Designing a minibinder against a Streptomyces NIPSNAP family protein

An arginine set among aromatic side chains marks the binding site on this NIPSNAP family protein from Streptomyces. Nothing here was assayed: the structures and every effect on binding are a model's predictions.

The target sequence, possibly one domain of the protein: MITIHLTYEIDPYKLADFEEYGRRWVRLVNRFGGTHHGYFLPGEGDSDIAYALFSFGSFAEYERYRNASFEDPECQAAFELARTTRCIRRHERRFLKPLDAGM

The starting binder, 84 residues long: GPRARREAREARRLAAEILRLLDAGDPSDDERVIRLATRFKEIVDEYDDRELQRLQREAWRLAFRAYDAGKISIKVIEKLDWGP

Computed backbone of the complex, before any changes:
């Protein structure tokens, strides 16, 4: 099991566009066999920082998903949404191992 | 604009060097590839440039092969990947 952690720096004037991007990617990651754990939007603190977490069963499954996503029309449209709105200023990715806490 | 054109040229030079280093697959180049990919990512994230996006995907695929062969660290893939 591998977890992908995304940190986003967003344009706070385009939060609605980022919310739509997040709603699409929750569905898309799940459709490609991942498990999306959610988008976490700006709250009481900074107005421009968000996070997302999702998992795949292995790094090989993640690689297959990523390759398939480049050719998928819905993924292409979601990439285009971020590019045209410029709701995301930058993002950072980390590959993590989930802790099995038995919960 | 003029800044966008300069940075697109820089990004293309960075992509060419990244691809060359990844093809060579020398583990001693890992930190250099990370630094190049970090700067490349900064430019790709700023602009809607279809050629830079194509180069990013090409570099990503080569980086995955190099990672699977044990020749680079995961940090390179972290910098070359786009989207969720």
């Amino acid at each position: 099991m591998i977890t992908i952690h995304l940190t986003y720096e967003i344009d706070p004037y385009k939060l609605a566009d980022f919310e739509e991007y997040g709603r699409r990617w929750v569905r898309l990651v799940n459709r490609f066999g991942g498990t999306h754990h959610g988008y976490f939007l700006p709250g009481e603190g900074d107005s421009d920082i968000a996070y997302a977490l999702f998992s795949f069963g292995s790094f090989a499954e993640y690689e297959r998903y990523r390759n398939a996503s480049f050719e998928d029309p819905e993924c292409q449209a979601a990439f285009e949404l971020a590019r045209t709105t410029r709701c995301i200023r930058r993002h950072e990715r980390r590959f993590l191992k989930p802790l099995d806490a038995g919960m | 604009g003029p800044r966008a054109r300069r940075e697109a040229r820089e990004a293309r030079r960075l992509a060419a060097e990244i691809l060359r280093l990844l093809d060579a697959g020398d583990p001693s180049d890992d930190e250099r590839v990370i630094r190049l990919a970090t700067r490349f990512k900064e430019i790709v994230d700023e602009y809607d440039d279809r050629e830079l996006q194509r180069l990013q995907r090409e570099a990503w695929r080569l980086a995955f092969r190099a990672y699977d062969a044990g020749k680079i660290s995961i940090k390179v893939i972290e910098k070359l990947d786009w989207g969720p």

That arginine is the target's R66, on a helical face with F59, Y62, E63 and F70, and the site extends to the strand running through H91 to F95. The binder meets it with helices 2, 3 and 4 and a C-terminal tail. Each design below makes swaps in the binder and is compared with the incumbent, the best design so far.

1. D48G/R61K improves predicted binding. The binder's loop residue D48 lay against target R83 but also near the like charge of E80; glycine leaves little contact and plausibly removes a repulsion. On helix 3, lysine trades the arginine's hydrogen bond to target N67 for packing on F70. Binder K41 also gains a salt bridge to target E92. Neither swap can be credited alone, and both are carried forward.

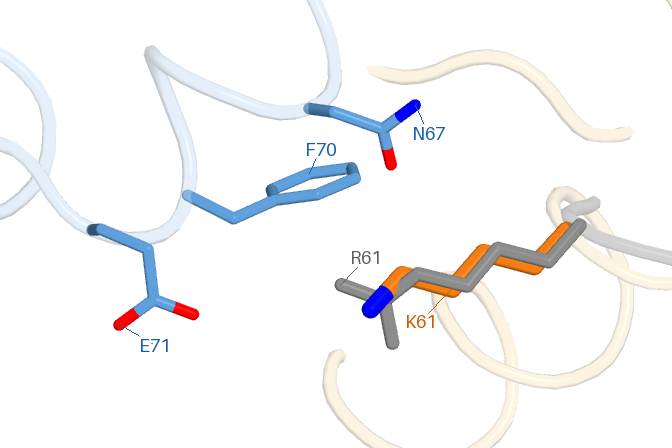
R61K near target N67, F70 and E71, with the old side chain gray, the new one orange and the target's residues blue. Each close-up shows one of several predicted models, with close polar atoms joined by dashes; some don't hold up in repeat predictions, and the text doesn't count them.

2. With K41L/W82N, predicted binding is reduced. K41, on helix 2, hydrogen-bonded to the backbone of target H91 and paired with E92. Leucine can do neither and finds no lasting contact. In the tail, asparagine keeps the backbone hydrogen bond to target R66 but loses the tryptophan's packing on F79. Either loss could contribute.

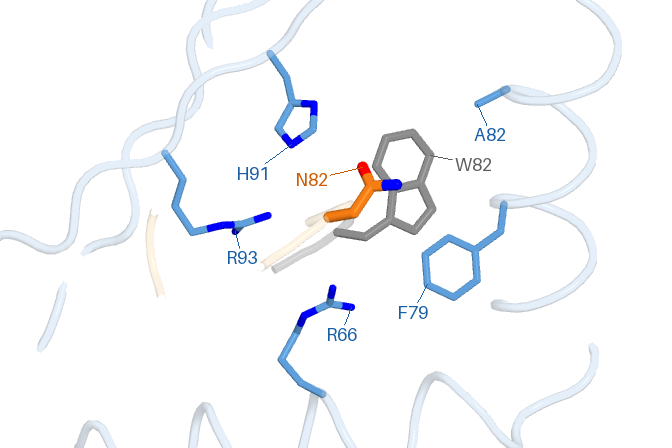
W82N among target R66, F79, H91 and R93.

3. K41L/D49E also reduces predicted binding. Leucine again gives up the contacts with target H91 and E92, while the loop swap loses only a glancing touch on R83. Binder R50 loses its salt bridge to target E80 as well. As the swap common to both setbacks, K41L is the likelier cause, though it is never tried alone.

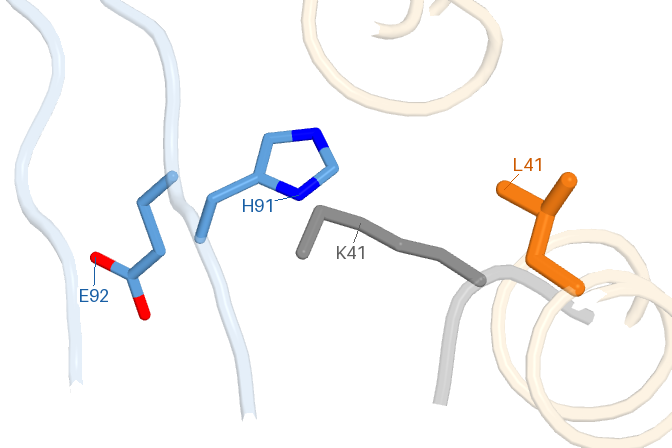
K41L beside target H91 and E92.

4. Q53W/W82L leaves predicted binding essentially unchanged. On helix 3, tryptophan packs on target F79, where glutamine only grazed R83. The tail leucine leaves F79 and H91 for the target's F70 and keeps its backbone bond to R66. One hydrophobic contact may be compensating for another. The incumbent stays.

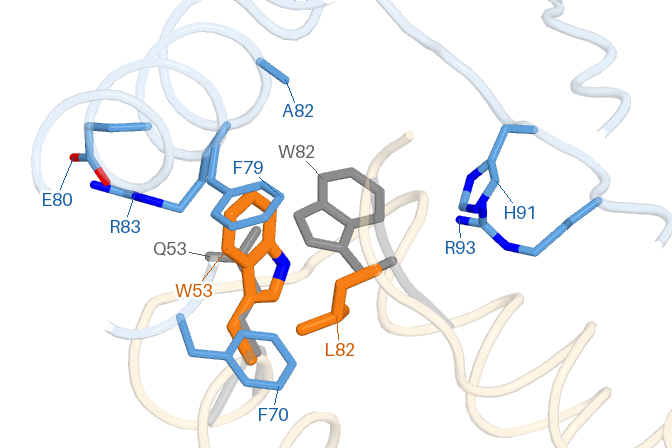
W82L and Q53W with target F70, F79, E80, R83 and H91.

5. For W60A/D81N, predicted binding is again about the same. Alanine removes the large helix 3 ring that covered target R66, N67 and F70. In the tail, asparagine replaces salt bridges to target R66 and R93 with a hydrogen bond to R66 and backbone bonds to H91 and R93. Surprisingly, neither the ring nor the charge looks indispensable, although a new salt bridge from binder K61 to target E71 may offset the losses.

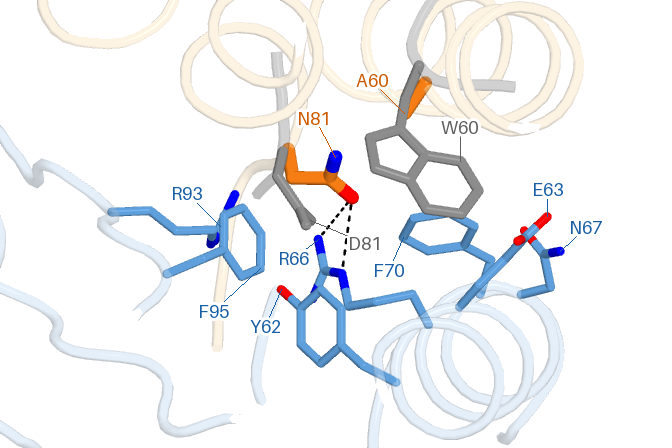
D81N and W60A with target Y62, R66, N67, F70 and R93.

6. D68R/I74Q improves predicted binding. D68, on helix 3, sat near the like charge of target E63; arginine removes that mismatch and packs on F59. On helix 4, glutamine gives up isoleucine's packing on target F59 and F95 and hydrogen-bonds to the backbone of R93, a good use for an amide beside a strand. Helix 2 changes partners too: K41 leaves target H91 and E92, while D45 makes backbone hydrogen bonds with target R83 and R86. The swaps share the credit, and this design becomes the incumbent.

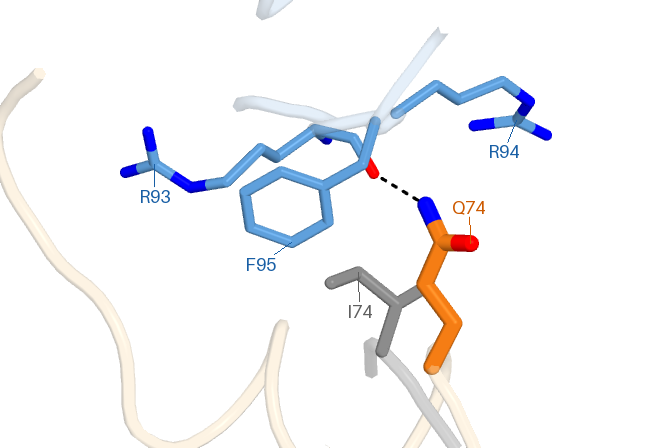
I74Q beside target R93, R94 and F95, with the old binder laid onto the new pose.

7. Predicted binding is greatly reduced by D45M/Q74K. Methionine on helix 2 packs on target H91, and the bonds to R83 and R86 are gone. Lysine at 74 trades the backbone of target R93 for that of F95, packing there too. The pair also adds net positive charge facing an arginine-rich surface, which may be part of the cost.

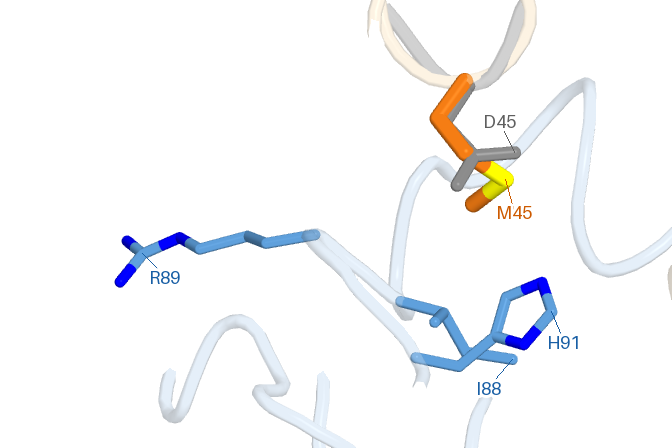
D45M near target I88, R89 and H91, with the old binder laid onto the new pose.

8. R57H/W82N makes no appreciable difference to predicted binding. Histidine on helix 3 still packs on target F70 and adds a hydrogen bond to N67. The tail asparagine loses target F70 and F79 but holds its backbone bond to R66, and binder R50 picks up target F70 and E71. As with leucine at 82, the main-chain contact persists without the tryptophan. Neither swap is kept.

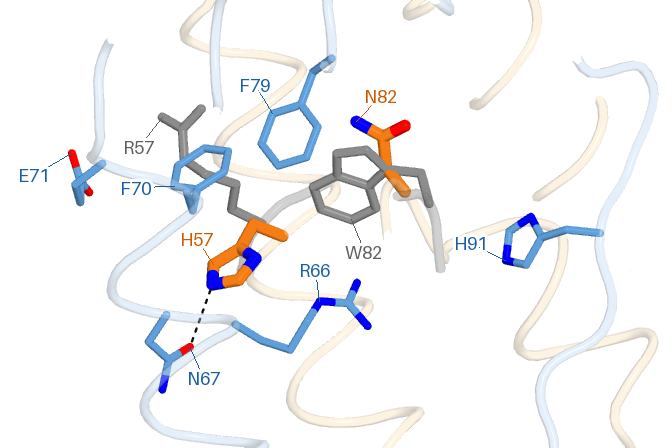
W82N and R57H with target R66, N67, F70, F79 and H91.

9. G48F/R57Q reduces predicted binding. Phenylalanine in the loop only brushes target E80 and R83, so its ring gains little. Glutamine packs on target F70 as arginine did, while binder Q53 loses its hydrogen bond to target E80. The contacts give no clear explanation, though the loop may prefer glycine's flexibility.

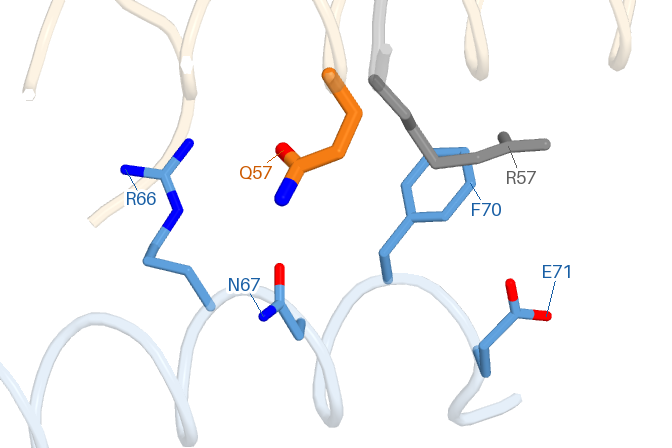
R57Q near target R66, N67, F70 and E71.

10. After W60T/K61V, predicted binding is effectively unchanged. Threonine loses target R66 and scarcely reaches F70, while valine keeps the packing on F70. The binder shifts, with K41 returning to target H91 and E92 and D45 releasing R83 and R86. Helix 2 therefore seems to have more than one workable arrangement. The incumbent stands.

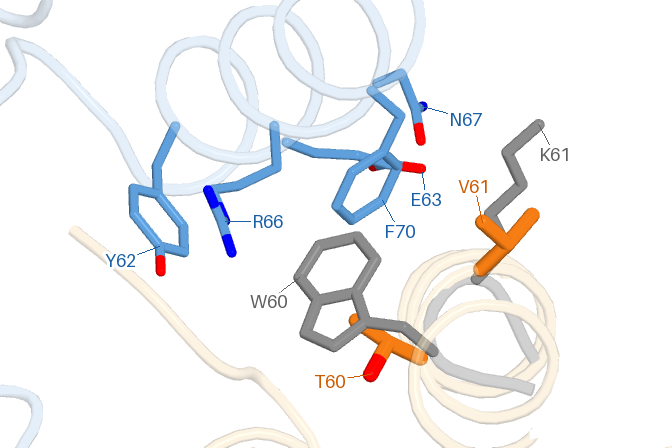
W60T and K61V with target Y62, E63, R66, N67 and F70.

11. E46V/Q74W sharply reduces predicted binding. Valine on helix 2 cannot make the glutamate's salt bridge to target R86, and neighbouring D45 loses its bonds to R83 and R86. Tryptophan at 74 packs on target F95 but loses the hydrogen bond to R93. As with lysine, contact with F95 does not rescue the design, though both cases are confounded by a helix 2 swap.

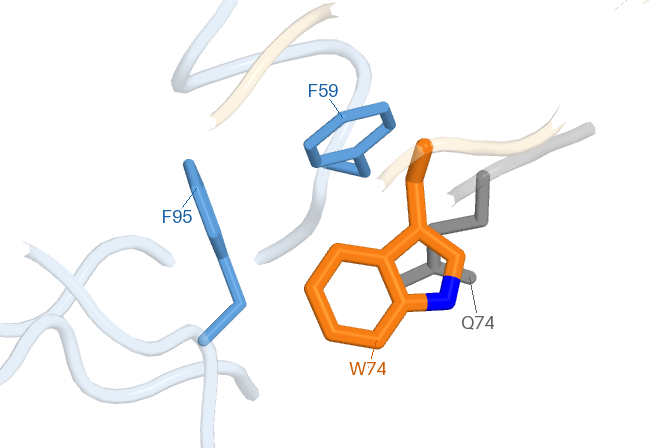
Q74W beside target F59 and F95, with the old binder laid onto the new pose.

12. With Y47W/W60E, predicted binding is reduced. Either ring at 47, at the end of helix 2, only skims target R83. Glutamate at 60 forms a salt bridge with target R66 and still packs on F70, but binder W82 loses target F70 and F79. Since alanine and threonine were tolerated at 60, lost bulk is an unlikely explanation; the new charge or the swap at 47 may be responsible.

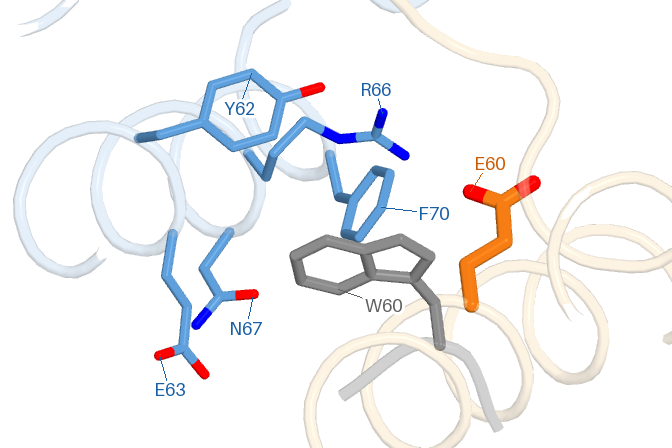
W60E among target Y62, E63, R66, N67 and F70.

13. Q53T/F64W greatly reduces predicted binding. Threonine, shorter than glutamine, loses the hydrogen bond to target E80. Tryptophan on helix 3 keeps phenylalanine's packing on target Y62 and E63 and adds F59, yet binder D45 comes away from target R83 and R86. The larger ring may disturb how the binder seats.

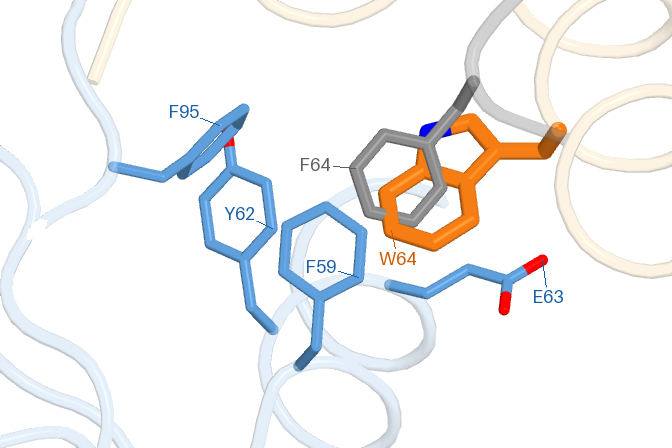
F64W against target F59, Y62, E63 and F95.

14. Predicted binding is much reduced with R57G/K61E. Glycine all but abandons target F70 and is generally destabilizing within a helix. Glutamate at 61 also leaves F70, settling on target N67 near the like charge of E63. Valine was tolerated here, so the lysine's charge seems less important than keeping the packing or avoiding an acid.

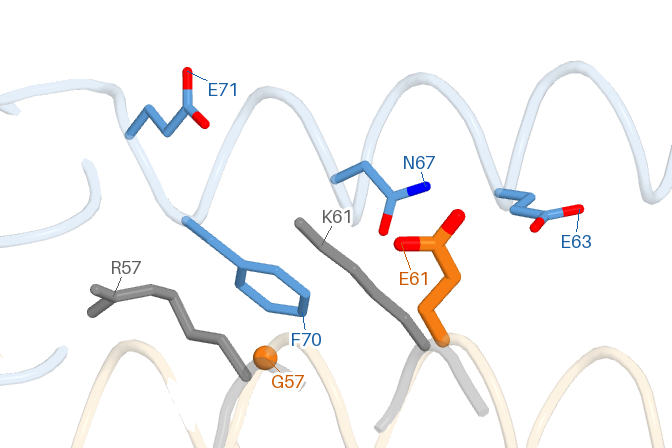
K61E and R57G with target E63, N67, F70 and E71.

15. Q53H/F64W reduces predicted binding. Histidine packs on target R83 instead of bonding to E80. Tryptophan again adds target F59, and binder D45 again loses target R83 and R86. Both F64W designs also give up the Q53 hydrogen bond, so the two effects cannot be separated.

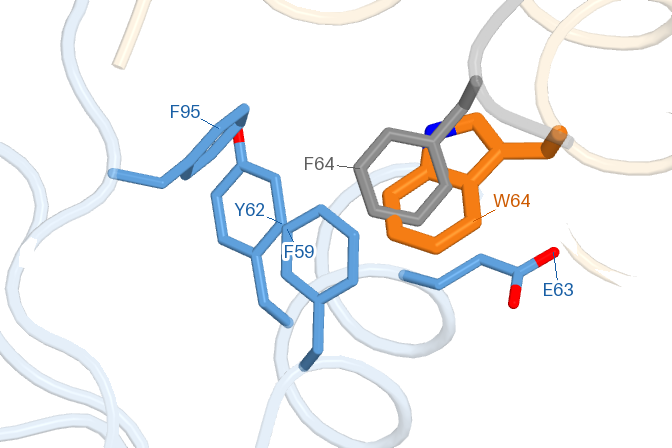
F64W beside target F59, Y62, E63 and F95.

16. For Y47F/R57S, predicted binding is reduced. Phenylalanine lacks only the tyrosine's hydroxyl and stays marginal to target R83. Serine still touches target F70, but binder W60 and K61 lose it while R50 moves in. Similar changes came with R57H at no apparent cost, so these contacts do not account for the result.

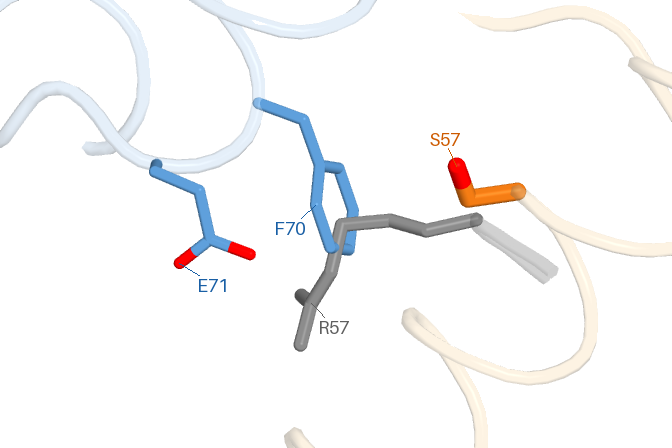
R57S near target F70 and E71.

17. Y47E/R68Q greatly reduces predicted binding. Glutamate at 47 is as peripheral to target R83 as tyrosine was. Glutamine at 68 loses the arginine's packing on target F59 and removes a positive charge near E63, which could explain the drop. However, every design altering Y47 fares worse, so that residue may matter within the binder itself.

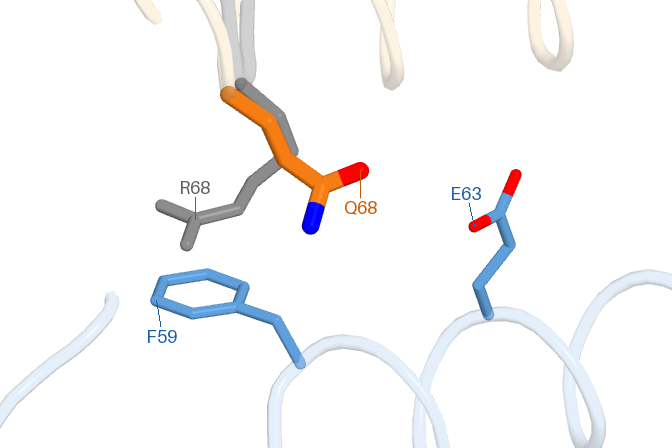
R68Q near target F59 and E63.

The best design overall is design 6, carrying D48G/R61K/D68R/I74Q. Its predicted binding is greatly improved over the start, and its interface is modelled with confidence.

Its sequence: GPRARREAREARRLAAEILRLLDAGDPSDDERVIRLATRFKEIVDEYGDRELQRLQREAWKLAFRAYRAGKISQKVIEKLDWGP

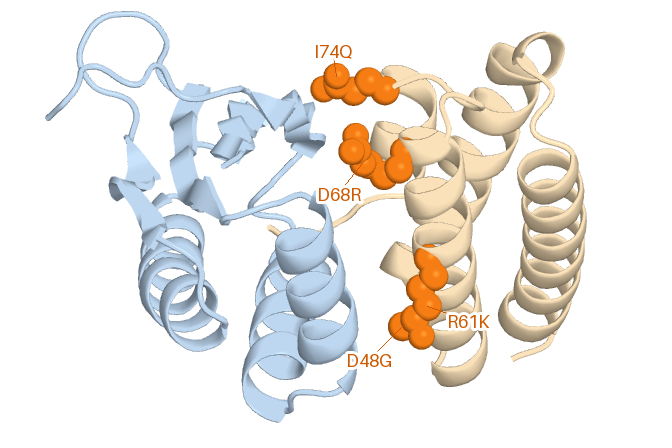
The final complex, with the target pale blue, the binder pale orange and side chains that differ from the start as orange spheres.

The predictions favor a binder whose helix 3 covers the target's aromatic face. That means phenylalanine at 64 against target Y62 and E63, arginine at 68 on F59, and side chains at 57 and 61 that pack on F70, such as arginine or histidine at 57 and lysine or valine at 61. Binder R65 pairs with target E63, and Y67 packs on target F95.

Around that face, the favored contacts are polar: binder Q74 to the backbone of target R93, Q53 to target E80, and D45 and E46 to the target's R83 and R86. The tail anchors through backbone hydrogen bonds, with binder P84 packed on target W25 and F54 and D81 pairing with target R66 and R93. The tryptophans at 60 and 82 appear more replaceable than their size suggests.

The predictions argue against acids near target E63 or E80, as at binder positions 48, 61 and 68, and against tryptophan at 64, very small residues at 57, lysine or tryptophan at 74, replacing Y47, and hydrophobic swaps at 41, 45 or 46. Because every swap came with a partner, each of these preferences is an inference.